# A nanobody interface on a PepSY domain-containing protein

The binder covers a largely hydrophobic surface on a PepSY domain-containing protein from Algoriphagus. This surface comprises one face of a helix, the acidic stretch leading into it, and a neighbouring loop and strands. The binder is a 120-residue nanobody that meets it with all three CDRs and part of its framework.

Target sequence: MKTSIKLFTLILFTFLMACSSTDAEDPLDVFREIAYNSLTATEKSSLIGDWKEAEVGSWVDGYYLVSFATKDDSTLGPIRVVVDPVRGVVIEKLPRF

Starting binder sequence: EVQLAESGGGLVEPGGSLRLSCAASGRTDSIIAMGWGRQAPGKQRELVATILGGGVTYYVDSVKGRFTISRDNAKNTVYLQMNSLKPEDTAVYYCNAVLSLSGLGLSVSWGQGTQVTVSS

Predicted complex (target, then binder):
Amino acid sequence: MKTSIKLFTLILFTFLMACSSTDAEDPLDVFREIAYNSLTATEKSSLIGDWKEAEVGSWVDGYYLVSFATKDDSTLGPIRVVVDPVRGVVIEKLPRF
Amino acid sequence: EVQLAESGGGLVEPGGSLRLSCAASGRTDSIIAMGWGRQAPGKQRELVATILGGGVTYYVDSVKGRFTISRDNAKNTVYLQMNSLKPEDTAVYYCNAVLSLSGLGLSVSWGQGTQVTVSS
């Protein structure tokens, strides 16, 4: 079991090195910014956190859904924007809850 | 499943020019955007330029008017033309690709980087 202990130590060292990575800008931010720039001033003021924190997920037809957390999520849900990643345009903003 | 190979870095005097290239291979049909980031010593990696599959381009403010991203679809290659280089452009430049994977969402691949040094 000596080899297993040394391997476990190497795995922990590698994990610690990975955890020391600095925050780098995310290439998905281009889609977050496209969605963010479609928001009204009132919508922008309602966001919790920075627009770079928006979730990006799959949508239909090869589109992507960008979701912004807001102060009103408990009643209205997040602001959700559908983006065409190829053309770089907003397809629609989904209705709030 | 996508491999990215950067080239064209080097040492250049302020005011000079370089052209970076990034060739993509593998599952290139999944690529929806390509771009460049850079990391100077002691700093976070920042995005520099992005080109979408439809040809629309984006730049960080500090390089607008000086850098141009372009793509050769036939070669799956993206280029970064860097003009009027300044010492603050010194960094390792990394190519990136955004992939759309059916059923898995979006993922990002990065190249290994190419050094650009601007010094007098």

Residues are numbered sequentially along each chain, not by an antibody scheme. All structures and outcomes are computed, and none has been checked by experiment.

At the start, binder N96, V98, V108 and W110 gather around target P27, while binder I32, L52 and L106 meet target F31. Binder T50 and Y58 lie against target V30, and binder G54 forms a backbone hydrogen bond with V86 in the target loop. Each round makes one or two substitutions in the binder and compares the result with the parent, the best design up to that point.

## CDR2 along the helix and loop

Round 1 makes the substitution G53->L, and the predicted effect is a tighter hold on the target. The glycine only grazes target V86, whereas leucine rests against it, and binder V98 gains contact with target L28. Covering the valine with an aliphatic side chain probably buries more nonpolar surface. This variant becomes the parent.

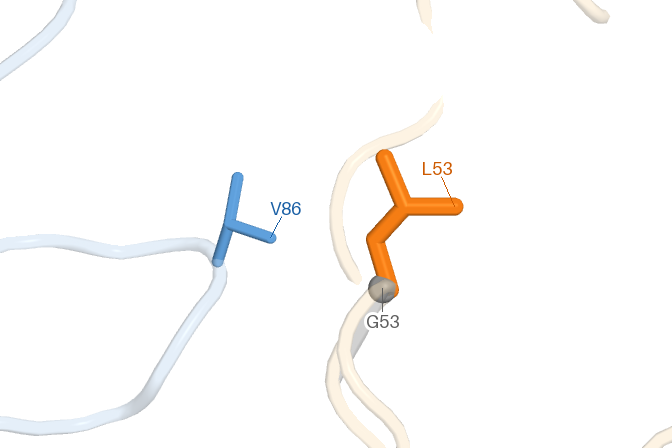
G53->L beside target V86, with the old side chain in gray, the new one in orange and target residues in blue. Throughout, dashed lines are the polar contacts of just the one model drawn; a bond that most other predictions lack is treated as absent in the text.

In round 2, which combines Y58->L and S100->R, the modelled grip loosens sharply. L58 keeps the tyrosine's contacts with target V30 and I34 and adds E33. R100 replaces the serine's hydrogen bond to target Y64 with one to the backbone of target G62, and lies against both residues. The binder shifts, however, and its I32 loses target F31 and P85. The new contacts apparently do not compensate, though neither substitution can be blamed individually.

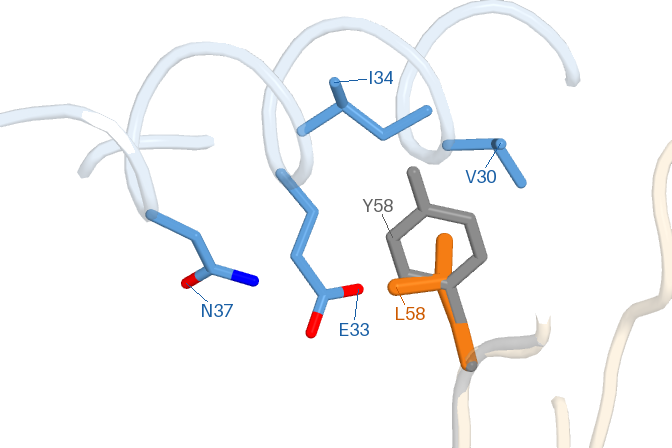
Y58->L near target V30, E33 and I34, with the old binder laid onto the new pose.

With L52->F and L53->R in round 3, the predicted hold loosens greatly. In the parent, L52 touches target V30 and F31, and L53 covers target V86. The variant has no reliable placement, so added bulk at 52 and charge at 53 remain only possible causes.

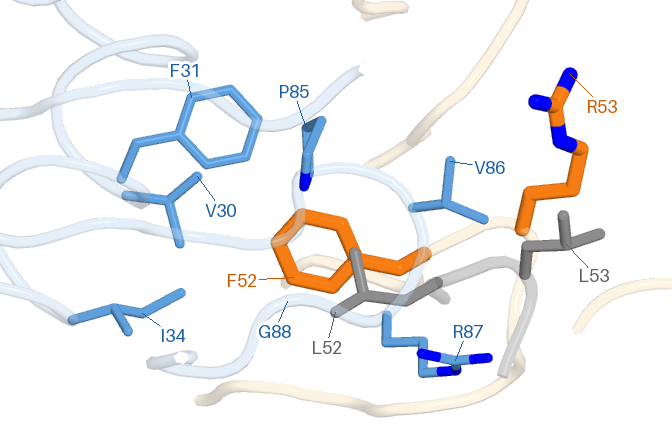
L52->F and L53->R among target V30, F31 and V86.

Round 4 introduces T50->R, giving a binder predicted to be far weaker than the parent. Threonine sits against target V30, but with arginine no dependable complex emerges. A long, charged side chain may not fit so close to the helix.

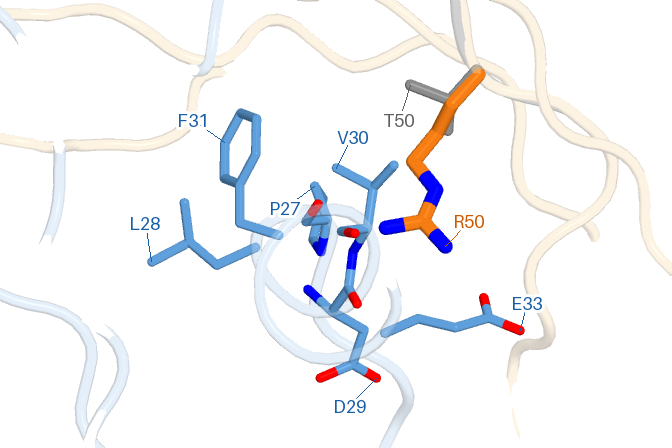
T50->R near target P27, V30 and F31, with the variant laid onto the parent's pose.

Against the parent, the Y58->Q variant of round 5 is probably the weaker binder. Tyrosine spans target V30 and I34, while glutamine keeps only V30, and binder Q44 loses a hydrogen bond to the backbone of target T22. A flexible amide seems a poorer cover for these hydrophobic residues than a ring.

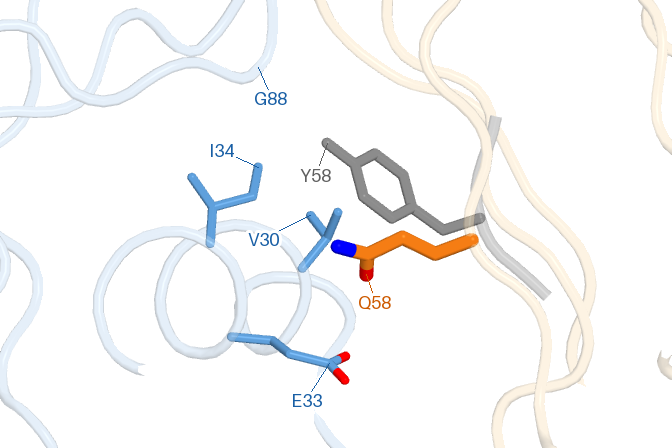
Y58->Q beside target V30 and I34.

## The P27 patch and the flanks of CDR2

Round 6 makes the substitution V98->I, and the predicted effect is a firmer hold. Isoleucine retains the valine's contacts with target P27 and L28 and also reaches F31, while binder L52 gains target V86. The extra carbon plausibly fills a small hydrophobic gap without giving up the branched shape. The new parent carries L53 and I98.

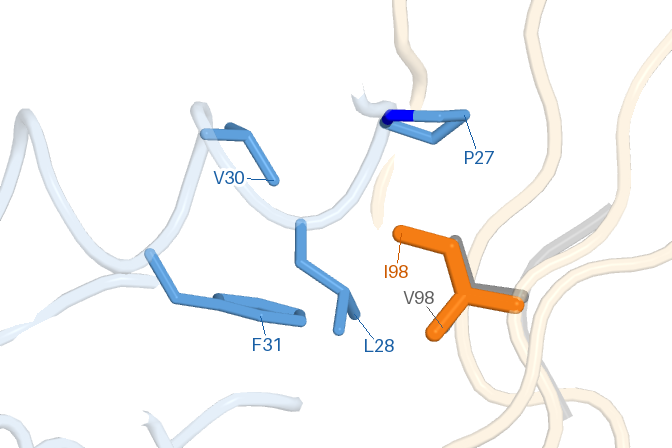
V98->I against target P27, L28 and F31.

The modelled grip of the N96->D variant in round 7 loosens. Both side chains lie on target P27, so the contacts do not explain the difference. One possibility is that a carboxylate is costly to bury against a proline in an already acidic stretch of the target.

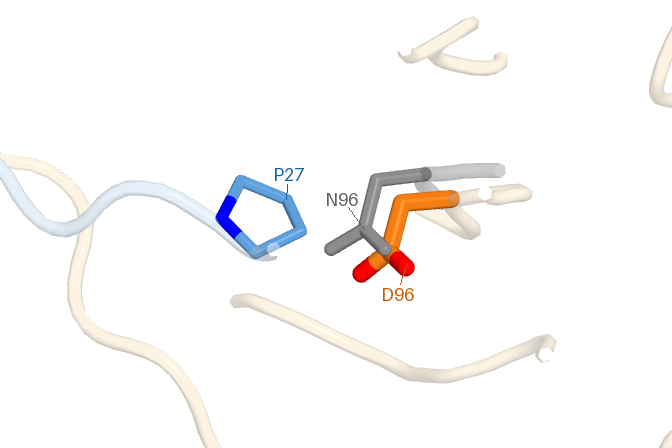
N96->D beside target P27.

With G54->S in round 8, the predicted hold loosens markedly. Serine keeps the backbone hydrogen bond with target V86 and adds another bond to that residue's backbone, but binder L52 loses target F31. Glycine may permit a CDR2 conformation that a side chain disturbs, at a cost the extra bond cannot repay.

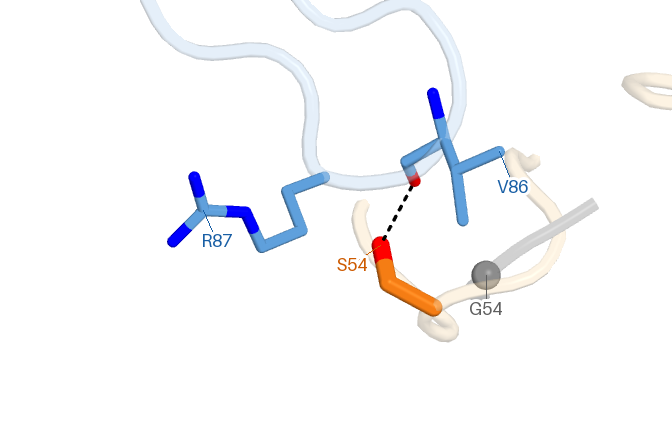
G54->S beside target V86 and R87.

Round 9 tests Y58->L alone, and the variant is predicted to bind less tightly than the parent. Leucine here touches target V30 but not I34, and binder L52 loses target V86. Since both glutamine and leucine fall short, tyrosine probably contributes through its broad ring, which hydrophobicity alone does not replace.

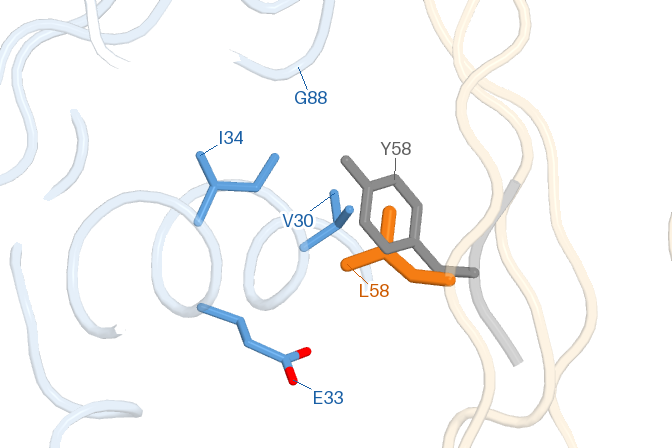
Y58->L beside target V30 and I34.

Compared with the parent, the N96->E variant of round 10 is probably a much weaker binder. Asparagine rests on target P27, whereas glutamate leaves the binder without a credible position. Taken with aspartate, this suggests that negative charge is unwelcome here, and that extra length aggravates it.

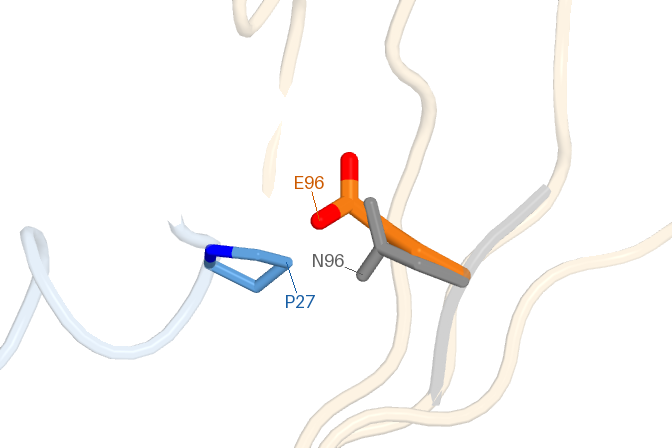
N96->E near target P27, with the variant laid onto the parent's pose.

## The Y64 edge and the V86 loop

Round 11 pairs L99->R with S100->V, and the predicted effect is a tighter hold. Neither leucine nor arginine at 99 makes a lasting target contact. V100 gives up the serine's hydrogen bond to target Y64 and only brushes that residue, while the backbone of binder L104 gains a hydrogen bond to it. CDR3 may settle more favorably, but the credit cannot be divided between the substitutions. Both join L53 and I98 in the parent.

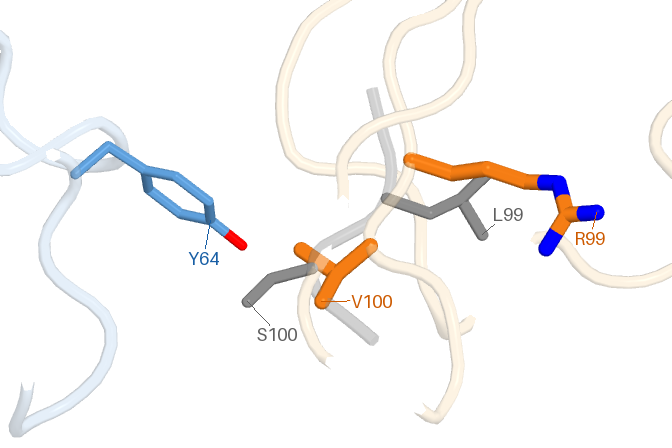
S100->V and L99->R, shown with target Y64.

In round 12, with L53->F and V56->D, the modelled grip loosens greatly. Phenylalanine makes only marginal contact with target V86, which leucine covers, although binder L52 gains target V30. Like the valine it replaces, D56 scarcely reaches target R87, so the opposite charges form no evident salt bridge. Poorer packing on V86 may contribute, but the two effects are not separated.

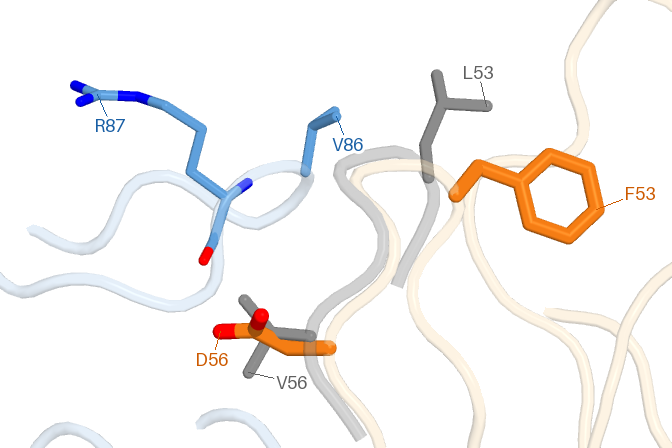
L53->F and V56->D beside target V86 and R87.

With I32->V in round 13, the predicted hold loosens. The shorter side chain keeps target P85 but exchanges F31 for V86. Binder L106 also loses target F31, binder T50 loses target V30, and the L104 hydrogen bond disappears. New CDR3 contacts with target Y64 and V56 seem not to offset this, suggesting that isoleucine's fit against F31 helps seat the interface.

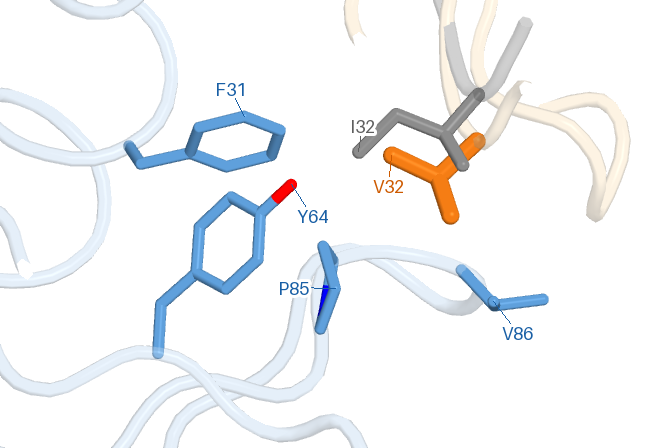
I32->V among target F31, Y64, P85 and V86.

Round 14 combines G54->Y and L104->V, giving a binder expected to be far weaker than the parent. Both positions keep their backbone hydrogen bonds. Y54 adds contacts with target V86 and R87, and V104 adds target S58. Yet binder L52 loses target F31, as it does with serine at 54. The recurrence points toward the loss of glycine, without excluding a cost from V104.

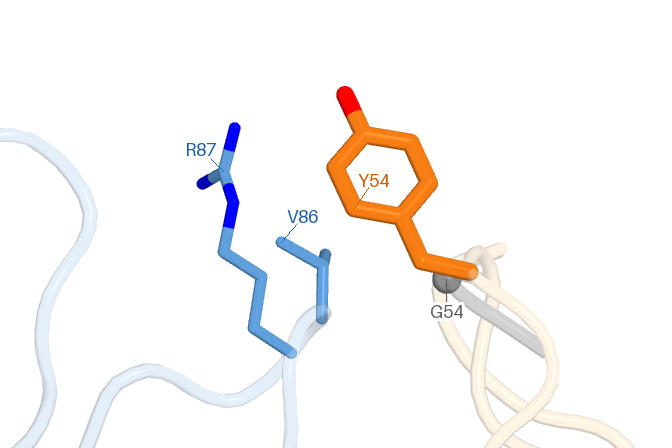
G54->Y beside target V86 and R87.

## The side chains around P27 and F31

Against the parent, the round 15 variant with N96->I and L104->F is probably much the weaker binder. N96 ordinarily touches target P27, and the L104 backbone bonds to target Y64, but the variant cannot be placed with any certainty. Branching at 96 or bulk at 104 could be responsible.

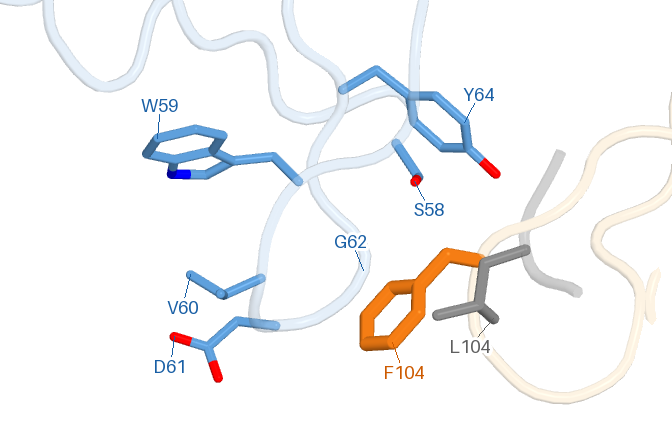
L104->F near target S58, G62 and Y64.

Round 16 makes the substitution L52->V, and the predicted effect is a far looser hold. Leucine bridges target F31 and V86, linking helix and loop, whereas valine yields no trustworthy complex. It may be too short for this space, or branched too near the backbone.

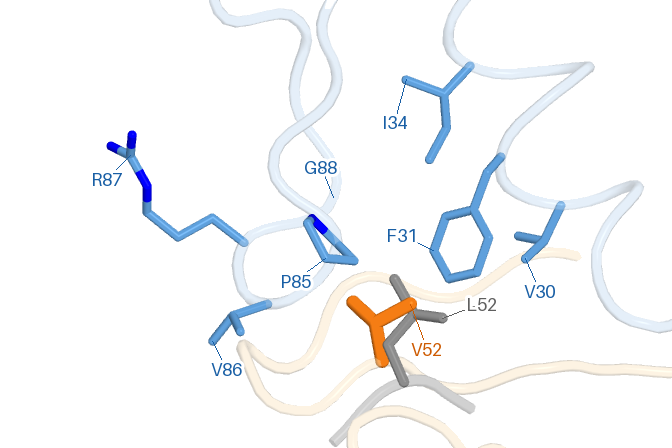
L52->V among target V30, F31 and V86.

The modelled grip of the round 17 variant, carrying I98->Y and L106->P, loosens severely. In the parent, both positions touch target L28 and F31, with I98 also on P27 and L106 on Y64. No convincing arrangement survives the change. Tyrosine could crowd the helix and proline could distort CDR3, but neither is tested alone.

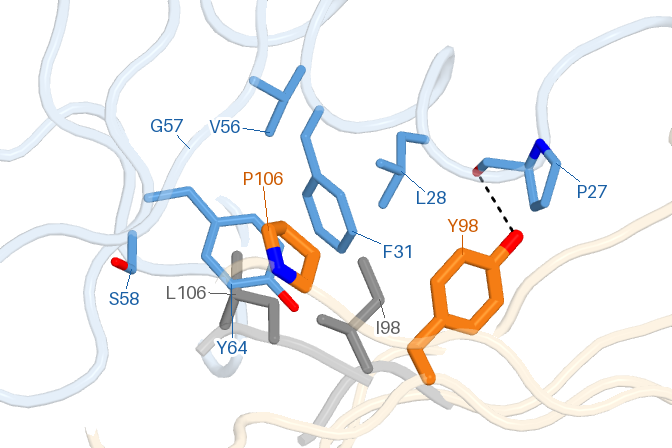
L106->P and I98->Y near target P27, L28, F31 and Y64.

With I32->F and L106->A in round 18, the predicted hold loosens substantially. F32 touches target P85 and V86, and A106 keeps target L28 and Y64, but both positions lose F31. The binder shifts, losing the L104 hydrogen bond and the contact of its T50 with target V30. The resemblance to I32->V again suggests that covering F31 matters, although either substitution may carry the cost.

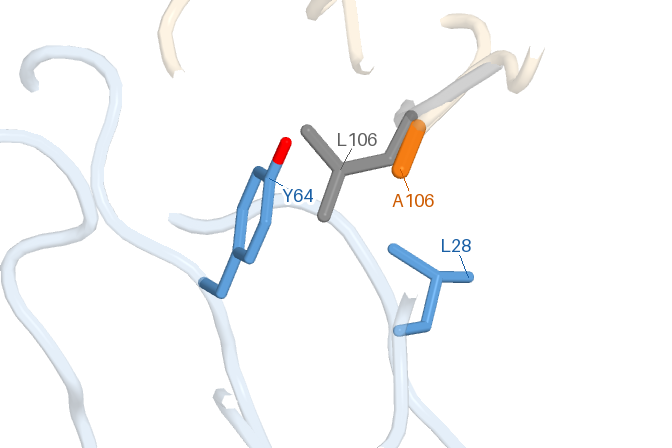
L106->A beside target L28 and Y64, with the old binder laid onto the new pose.

Round 19 tests L52->F alone, and the variant is predicted to bind far less tightly than the parent. The leucine's contacts with target F31 and V86 give way to an unresolved placement. This substitution could therefore account for round 3 without any help from R53. As both a smaller and a larger hydrophobic residue fare badly, the site appears to select for leucine's shape.

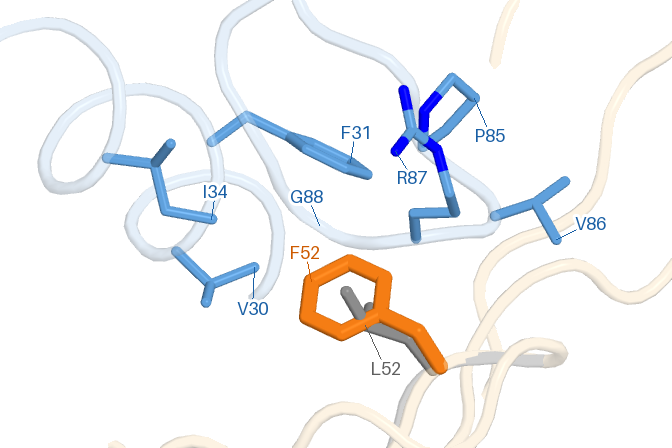
L52->F among target V30, F31 and V86.

## What the target surface favors

The best design is the parent established in round 11, carrying G53->L, V98->I, L99->R and S100->V. Its interface is modelled with confidence, and its predicted binding is far better than that of the starting design.

Final binder sequence: EVQLAESGGGLVEPGGSLRLSCAASGRTDSIIAMGWGRQAPGKQRELVATILLGGVTYYVDSVKGRFTISRDNAKNTVYLQMNSLKPEDTAVYYCNAIRVLSGLGLSVSWGQGTQVTVSS

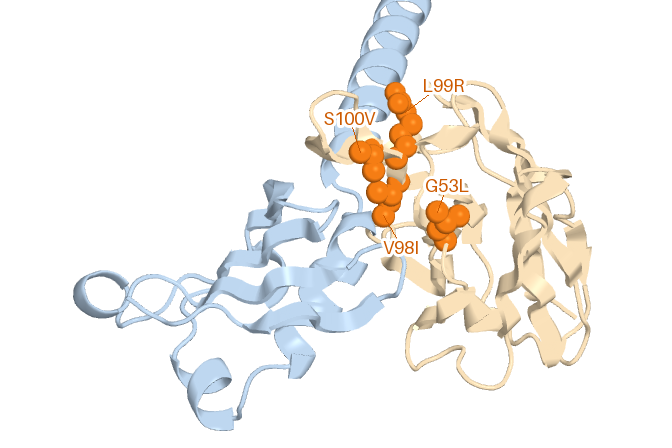
The final complex, with the target in pale blue, the binder in pale orange and the side chains that differ from the start as orange spheres.

The predictions favor closely fitted aliphatic side chains around target F31, supplied by binder I32, L52, I98 and L106, with L53 covering target V86. They favor tyrosine at binder position 58, which spans target V30 and I34 and, in the final model, hydrogen bonds to the backbone of target G88. Compact, neutral residues suit binder positions 50 and 96, against target V30 and P27 respectively. Binder L47, V108 and W110 complete the cover of P27, though they are never varied. Backbone hydrogen bonds secure the edges, from binder R45 and L47 to target E25, binder G54 to target V86, and binder L104 to target Y64.

The predictions argue against acidic residues at binder position 96, arginine at 50, replacing the glycine at 54 or the ring at 58, and resizing the side chains at 32 and 52. Above all, they disfavor gaining peripheral contacts at the expense of the packing around target F31.